# Varying a nanobody against a DUF2241 domain-containing protein

The target is a DUF2241 domain-containing protein.

Target sequence: MSGVTDLQTLLATLEPKLLQGEFVFAAAPPDSMEACILLKPLGVFAEAEGLTVILPTDVGAKTGWPLSSPCRCISMTVHSSLEAVGLTAAMAGALAAQGISANVIAGYYHDHIFVPAKDAERAIATLRALAQDAAATR

Starting nanobody, numbered sequentially: QLQLVESGGGLVQAGGSMRLSCAASGFADNYLIGWHRQAPGKQRELVAKIFIDATLYDDSVKGRFTISRDNTKNTVYLQMNSLKVEDTAVYYCAAVDVSREDAAAYWGQGTQVTVSS

Predicted complex (target, then binder):
Amino acid sequence: MSGVTDLQTLLATLEPKLLQGEFVFAAAPPDSMEACILLKPLGVFAEAEGLTVILPTDVGAKTGWPLSSPCRCISMTVHSSLEAVGLTAAMAGALAAQGISANVIAGYYHDHIFVPAKDAERAIATLRALAQDAAATR
Amino acid sequence: QLQLVESGGGLVQAGGSMRLSCAASGFADNYLIGWHRQAPGKQRELVAKIFIDATLYDDSVKGRFTISRDNTKNTVYLQMNSLKVEDTAVYYCAAVDVSREDAAAYWGQGTQVTVSS
């Protein structure tokens, strides 16, 4: 079963890194893309209601846009989740089992997981334990 | 309504410097503010813009012009150095409230800058 074997290997090599800085998801008006890009956001995602913009907390606070609660970003060293069946589910499942909300962004190069700032240390510990467990069962 | 008043224009020799001011009845950080210019017989073009602390410049002025803001004075500045005859234009301040959908742009009446050789 190549998919199960590939998942186990990807989990065992998962190296979560907690990025510096605190972020918010801001809700920008649909016609504000120019303003969003000037802020050099971590990401912009167009939705029917407007633009979701990921910004440092201090920058987001100045926009006047509605904001999420503060979050931290955990980047995985493993290449894009597009290459692995079940990787996102395993990571999100492990966090959910600890009561940690997760917002997963599958980048071209890496997966990134945004968690509430208050949960960041528990979240990275959970992902590291997931990797250790996968390595131990190989 | 937001009202914008430009000042600081005038006559200057090439190579000189000049600072334009755009005073507003109330700038908040939620305004995207820009300087535009219109030379005789040409279309109005962007010179520089600022949102919060982020700036962007047209390539023709990059390294010579600096946009900045002072929220305590509700004023945005355009510092223009190493002026060229080609910089001769009417300079306009414009602002858009980017916290609102479909916000219209506010424009000042403009200030003339003339660069003599």

All structures and outcomes here are computed predictions, and none has been confirmed by experiment.

## 1. What does Tyr31Phe do?

The nanobody's Tyr31, in CDR1, has no consistent contact with the target. Removing its hydroxyl leaves predicted binding about the same. Phe31 finds no partner either, which probably explains the indifference. The starting design remains the incumbent, the best so far.

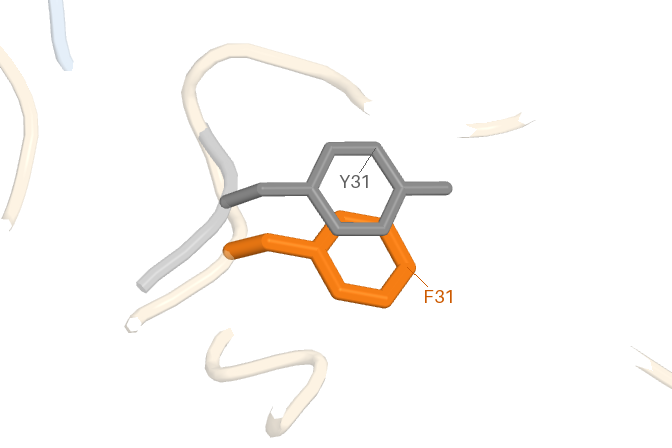
Tyr31Phe, with the old side chain gray and the new one orange; target residues, blue elsewhere, are too distant to draw. Each close-up shows one of several predicted models, with close polar atoms joined by dashes; the text goes by what most predictions agree on, which may be fewer bonds.

## 2. How do Phe51Val and Arg100Ile fare together?

Phe51 in CDR2 rests against the target's Ala35, Leu39 and Trp65, while Arg100 in CDR3 only grazes its Pro29 and Asp31. The pair is predicted to make little difference to binding and is not kept. Val51 meets the target's Leu38 and Leu39, and Ile100 stays peripheral. An aromatic ring seems optional at position 51.

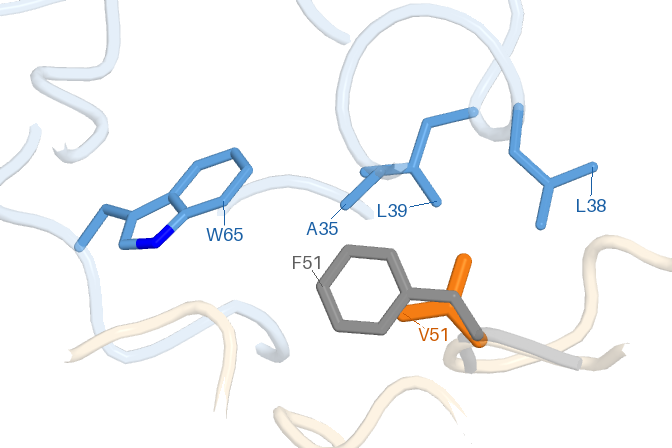
Phe51Val beside the target's Ala35, Leu38, Leu39 and Trp65.

## 3. What follows from Asn30Leu and Ile52Thr?

The binder's Asn30 brushes the target's Thr63, and Ile52 lies against both that threonine and its helical neighbor Lys62. These mutations are predicted to diminish binding sharply, so the incumbent stays. The variant cannot be placed reliably on the target. Lost hydrophobic packing at position 52 could be responsible, but so could Leu30.

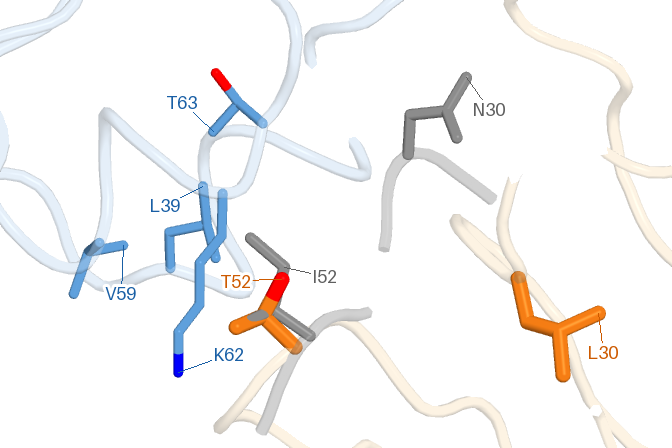
Ile52Thr and Asn30Leu, overlaid on the incumbent's pose, near the target's Leu39, Val59, Lys62 and Thr63.

## 4. What about Ala54Leu, Leu56Val and Ser99Gly?

In CDR2, Ala54 sits against the target's Leu38 and Leu39, and Leu56 also touches Leu38. Ser99 in CDR3 skims the target's Pro29 and Trp65. Predicted binding is greatly diminished, and the trio is dropped. No dependable arrangement of the complex emerges. Crowding at position 54 is plausible, though this step cannot separate the mutations.

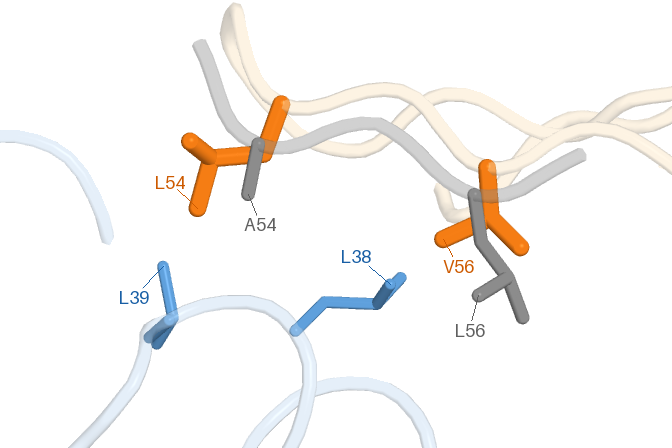
Ala54Leu and Leu56Val with the target's Leu38 and Leu39.

## 5. Does Asp53Leu change anything?

The binder's Asp53 forms a salt bridge with the target's Lys62. Leucine here is predicted to diminish binding, so aspartate stays. The variant's position on the target is uncertain. The cause may be the lost charge, or CDR2 may need a polar residue here to hold its shape.

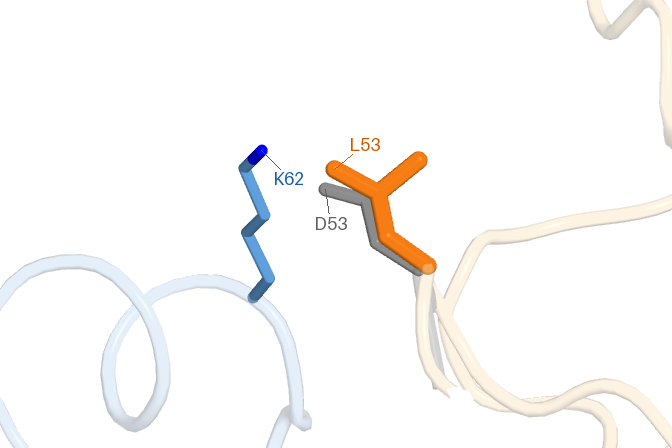
Asp53Leu next to the target's Lys62.

## 6. What happens with Glu101Tyr?

Glu101 in CDR3 leans on Pro30 in a target loop. With tyrosine, modelled binding holds level, and the incumbent is unchanged. Tyr101 touches the same proline, suggesting that this contact needs no negative charge.

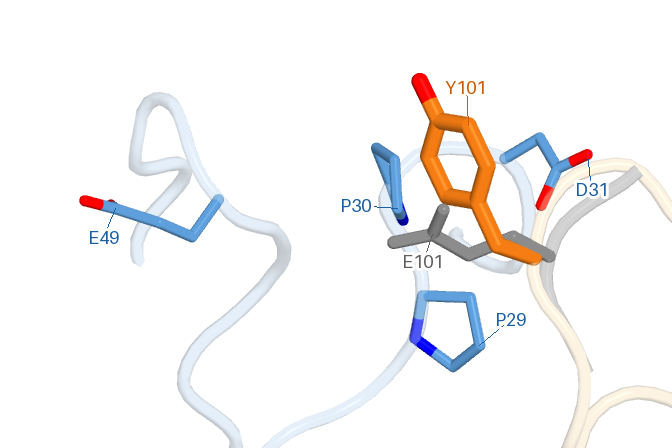
Glu101Tyr with the target's Pro29, Pro30, Asp31 and Glu49.

## 7. How do Ile52Gln, Glu101Tyr and Ala103Lys combine?

Ile52 contacts the target's Lys62 and Thr63, Glu101 its Pro30, and Ala103, faintly, its Asp31. The combination is predicted to leave binding much as it was and is set aside.

The contacts shift nonetheless. Gln52 lies against the target's Leu39 and Lys62 and hydrogen-bonds to its Val59 backbone, Tyr101 covers its Pro29 and Pro30, and Lys103 reaches its Asp31. The binder's Leu32 moves from the target's Glu34 to Ala35, and Ser99 picks up the target's Gly64. Phe51 loses the target's Trp65, and Asp53 loses its salt bridge. Gains and losses may simply cancel.

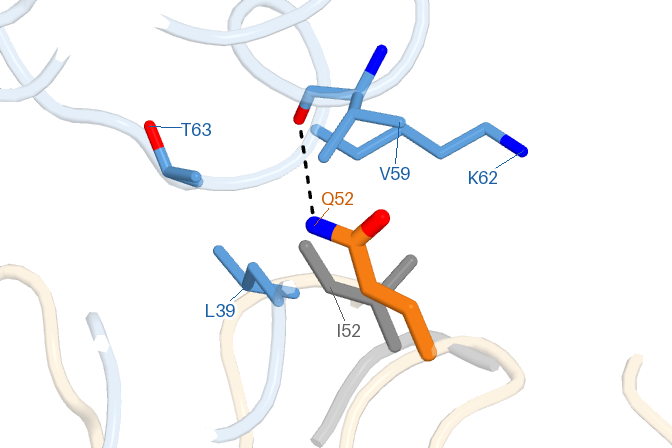
Ile52Gln among the target's Leu39, Val59, Lys62 and Thr63.

## 8. What comes of Ala28Ser, Ser99Thr and Ala105Pro?

The binder's Ala28 and Ala105 have no regular partners across the interface, and Ser99 only skims the target's Pro29 and Trp65. Together, the mutations are predicted to boost binding, and this variant becomes the incumbent. Thr99 settles against the target's Gly64, while Ser28 and Pro105 stay unengaged. Threonine's extra methyl may improve the fit, or proline may stiffen CDR3; the credit belongs to the set.

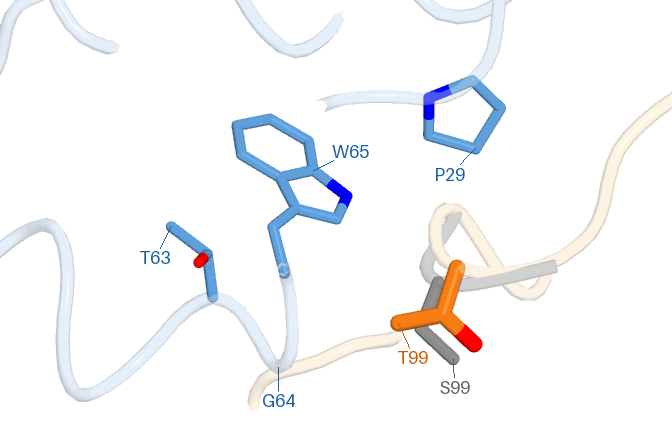
Ser99Thr near the target's Pro29, Thr63, Gly64 and Trp65.

## 9. Where does Val96Arg lead?

Val96 in CDR3 makes no lasting contact with the target. Arginine boosts predicted binding and is carried forward. Arg96 just reaches the target's Asp31 and Glu34, while the binder's Val98 loses its packing against the target's Trp65. Such light contacts explain little, but a positive charge near acidic side chains could help from a distance.

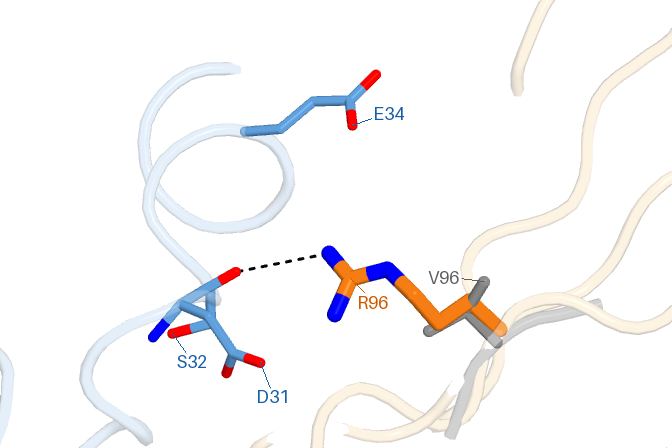
Val96Arg with the target's Asp31, Ser32 and Glu34.

## 10. What does Ala54Leu do alone?

The binder's Ala54 nestles against Leu38 and Leu39 on a target helix. This single mutation is predicted to diminish binding severely and is rejected. The nanobody no longer has a trustworthy placement, perhaps because a branched side chain fits poorly against the helix. Ala54Leu could therefore account for the loss in step 4.

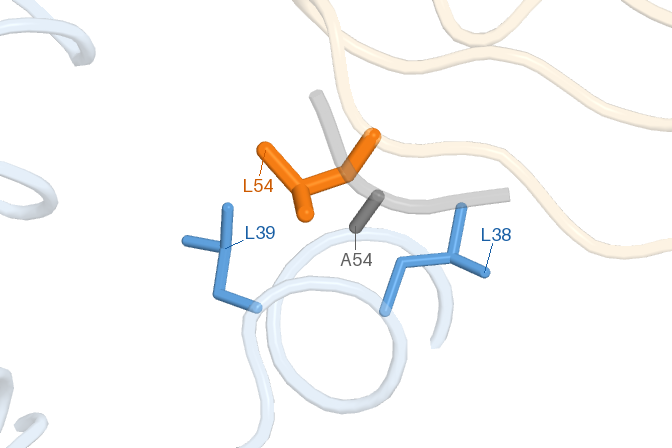
Ala54Leu beside the target's Leu38 and Leu39.

## 11. And Ala54Phe with Glu101Trp?

Ala54 again starts against the target's Leu38 and Leu39, and Glu101 against its Pro30. Computed binding is diminished, and the incumbent stands. Phe54 keeps both leucines and adds the target's Val59, while Trp101 spans its Pro30 and Asp31, so lost contacts do not explain the result. Bulk at position 54 may strain the fit, with a flat ring easier to accommodate than leucine, although Trp101's share is unknown.

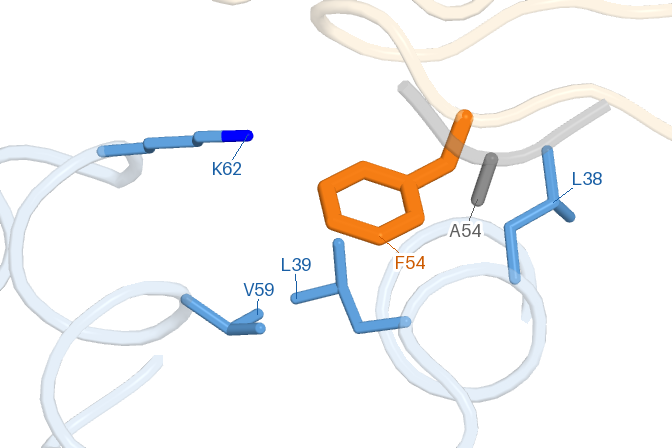
Ala54Phe with the target's Leu38, Leu39, Val59 and Lys62.

## 12. What is the effect of Phe51Leu and Asp102Gly?

Phe51 contacts the target's Ala35, Leu39 and Trp65. The binder's Asp102 makes a backbone hydrogen bond to the target's Asp31, with their negative charges close together. The pair is predicted to boost binding and joins the incumbent.

Leu51 lies along the target's Ala35, Leu38 and Leu39, and Gly102 keeps the hydrogen bond without the charge. Arg96 now forms a salt bridge with the target's Glu34, and Val98 regains its packing against Trp65, though Asp53 loses its bridge to Lys62. Less repulsion and a better fit to the helix are both plausible, but neither mutation is tested alone.

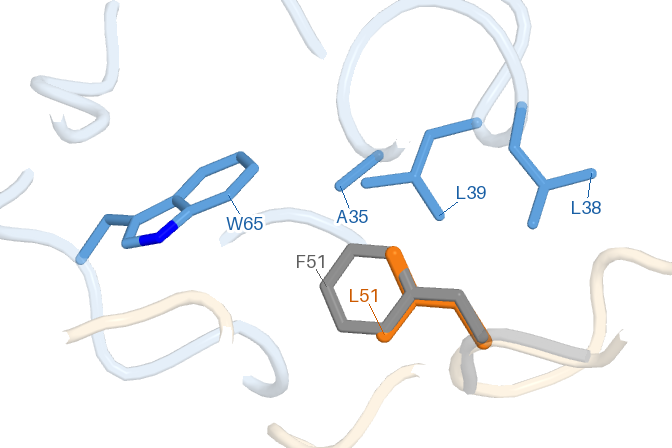
Phe51Leu among the target's Ala35, Leu38, Leu39 and Trp65.

## 13. Do Arg96Lys and Ala103Ser make a difference?

Arg96 pairs with the target's Glu34, and Ala103 grazes its Asp31. Binding is expected to stay about level, so neither mutation is adopted. Lys96 lacks the salt bridge and only brushes Asp31, while Ser103 has no stable contact. Positive charge in this area may matter more than the particular bridge.

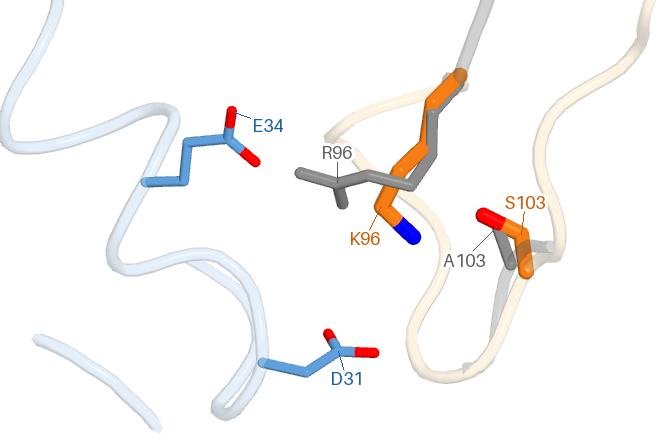
Arg96Lys and Ala103Ser near the target's Asp31 and Glu34.

## 14. How does the design respond to Thr99Ser and Pro105Asp?

Thr99 now rests on the target's Gly64 and Trp65, while Pro105 has no steady partner. Predicted binding hardly moves, and the incumbent remains. Ser99 keeps only Gly64, and Asp105 stays unengaged. The binder's Val98 loses its packing against Trp65, but its Asn30 gains the target's Thr63. Neither Thr99 nor Pro105 appears essential in this background.

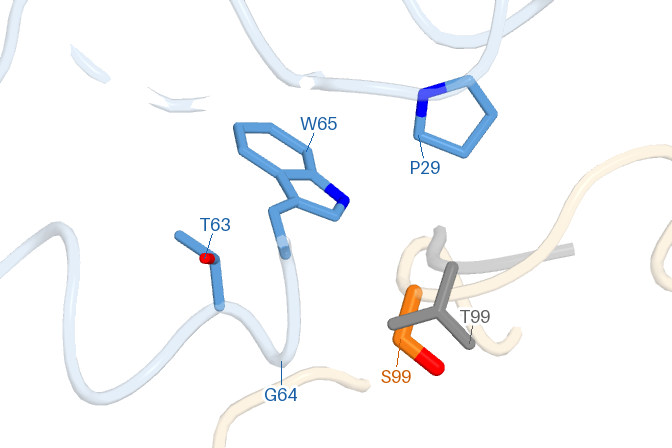
Thr99Ser with the target's Pro29, Thr63, Gly64 and Trp65.

## 15. What do Ile50Asn, Thr99Phe and Glu101Ile bring?

Ile50 lightly touches the target's Leu38, Thr99 sits on its Gly64 and Trp65, and Glu101 on its Pro30. The set is predicted to diminish binding greatly and is discarded. With no reliable complex to inspect, the cause stays open. Phe99 may be too large, or Asn50 may unsettle CDR2.

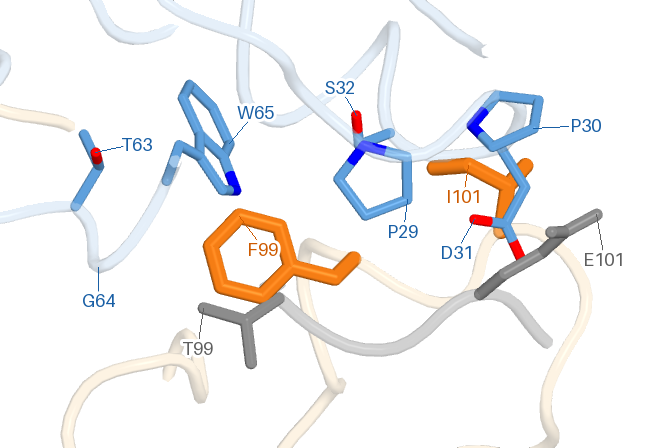
Thr99Phe and Glu101Ile, overlaid on the incumbent's pose, near the target's Pro29, Pro30, Asp31, Gly64 and Trp65.

## 16. How do Leu51Asp, Ile52Arg and Glu101Leu play out?

Leu51 contacts the target's Ala35, Leu38 and Leu39, Ile52 its Lys62 and Thr63, and Glu101 its Pro30. Modelled binding is steeply diminished, leaving the incumbent in place. The variant has no convincing docked position. Asp51 would bring charge onto a hydrophobic patch, and Arg52 could repel Lys62, but no mutation is isolated here.

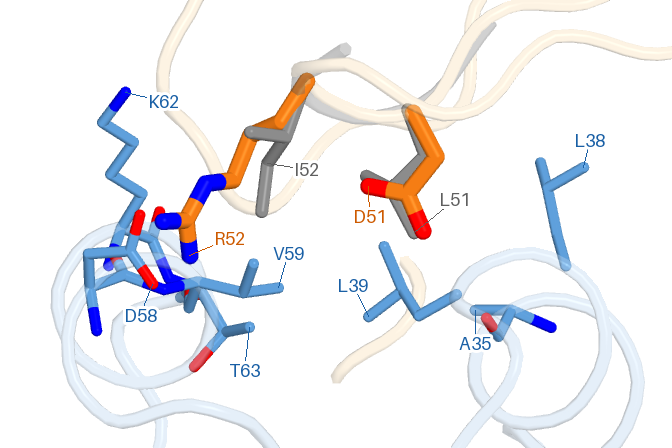
Leu51Asp and Ile52Arg, overlaid on the incumbent's pose, near the target's Ala35, Leu38, Leu39, Lys62 and Thr63.

## What does this target want from a binder?

The best design overall comes from step 12. It carries Ala28Ser, Phe51Leu, Val96Arg, Ser99Thr, Asp102Gly and Ala105Pro, which together are predicted to boost binding greatly over the start, with a confidently modelled interface.

Final nanobody: QLQLVESGGGLVQAGGSMRLSCAASGFSDNYLIGWHRQAPGKQRELVAKILIDATLYDDSVKGRFTISRDNTKNTVYLQMNSLKVEDTAVYYCAARDVTREGAAPYWGQGTQVTVSS

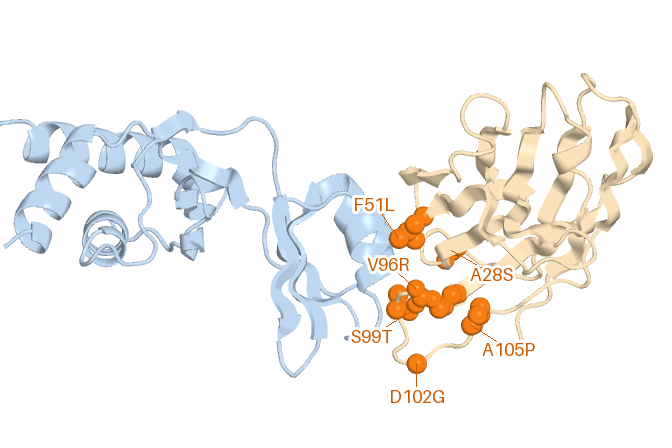
The final complex, with the target pale blue, the binder pale orange and side chains that differ from the start as orange spheres.

The predictions favor hydrophobic CDR2 side chains against the target's helical Ala35, Leu38 and Leu39, with leucine at binder position 51 and a small alanine at 54. Ile52 covers the target's Lys62 and Thr63. Aspartate is preferred to leucine at 53, even though its salt bridge seems dispensable.

Around the target's acidic Asp31 and Glu34, they favor positive or neutral partners. The binder's Lys49 and Arg96 pair with Glu34, Leu32 rests against it, and Gly102 offers Asp31 a backbone hydrogen bond. In CDR3, compact Val98 and Thr99 hold the target's loop around Trp65, where Val98 adds another backbone hydrogen bond. Position 101 accepts glutamate or tyrosine against the target's Pro30.

The clearest thing to avoid, by these predictions, is bulk at binder position 54, especially leucine. Combined mutations also argue, less firmly, against charge at 51 or 52, a large ring at 99, and an acidic side chain at 102.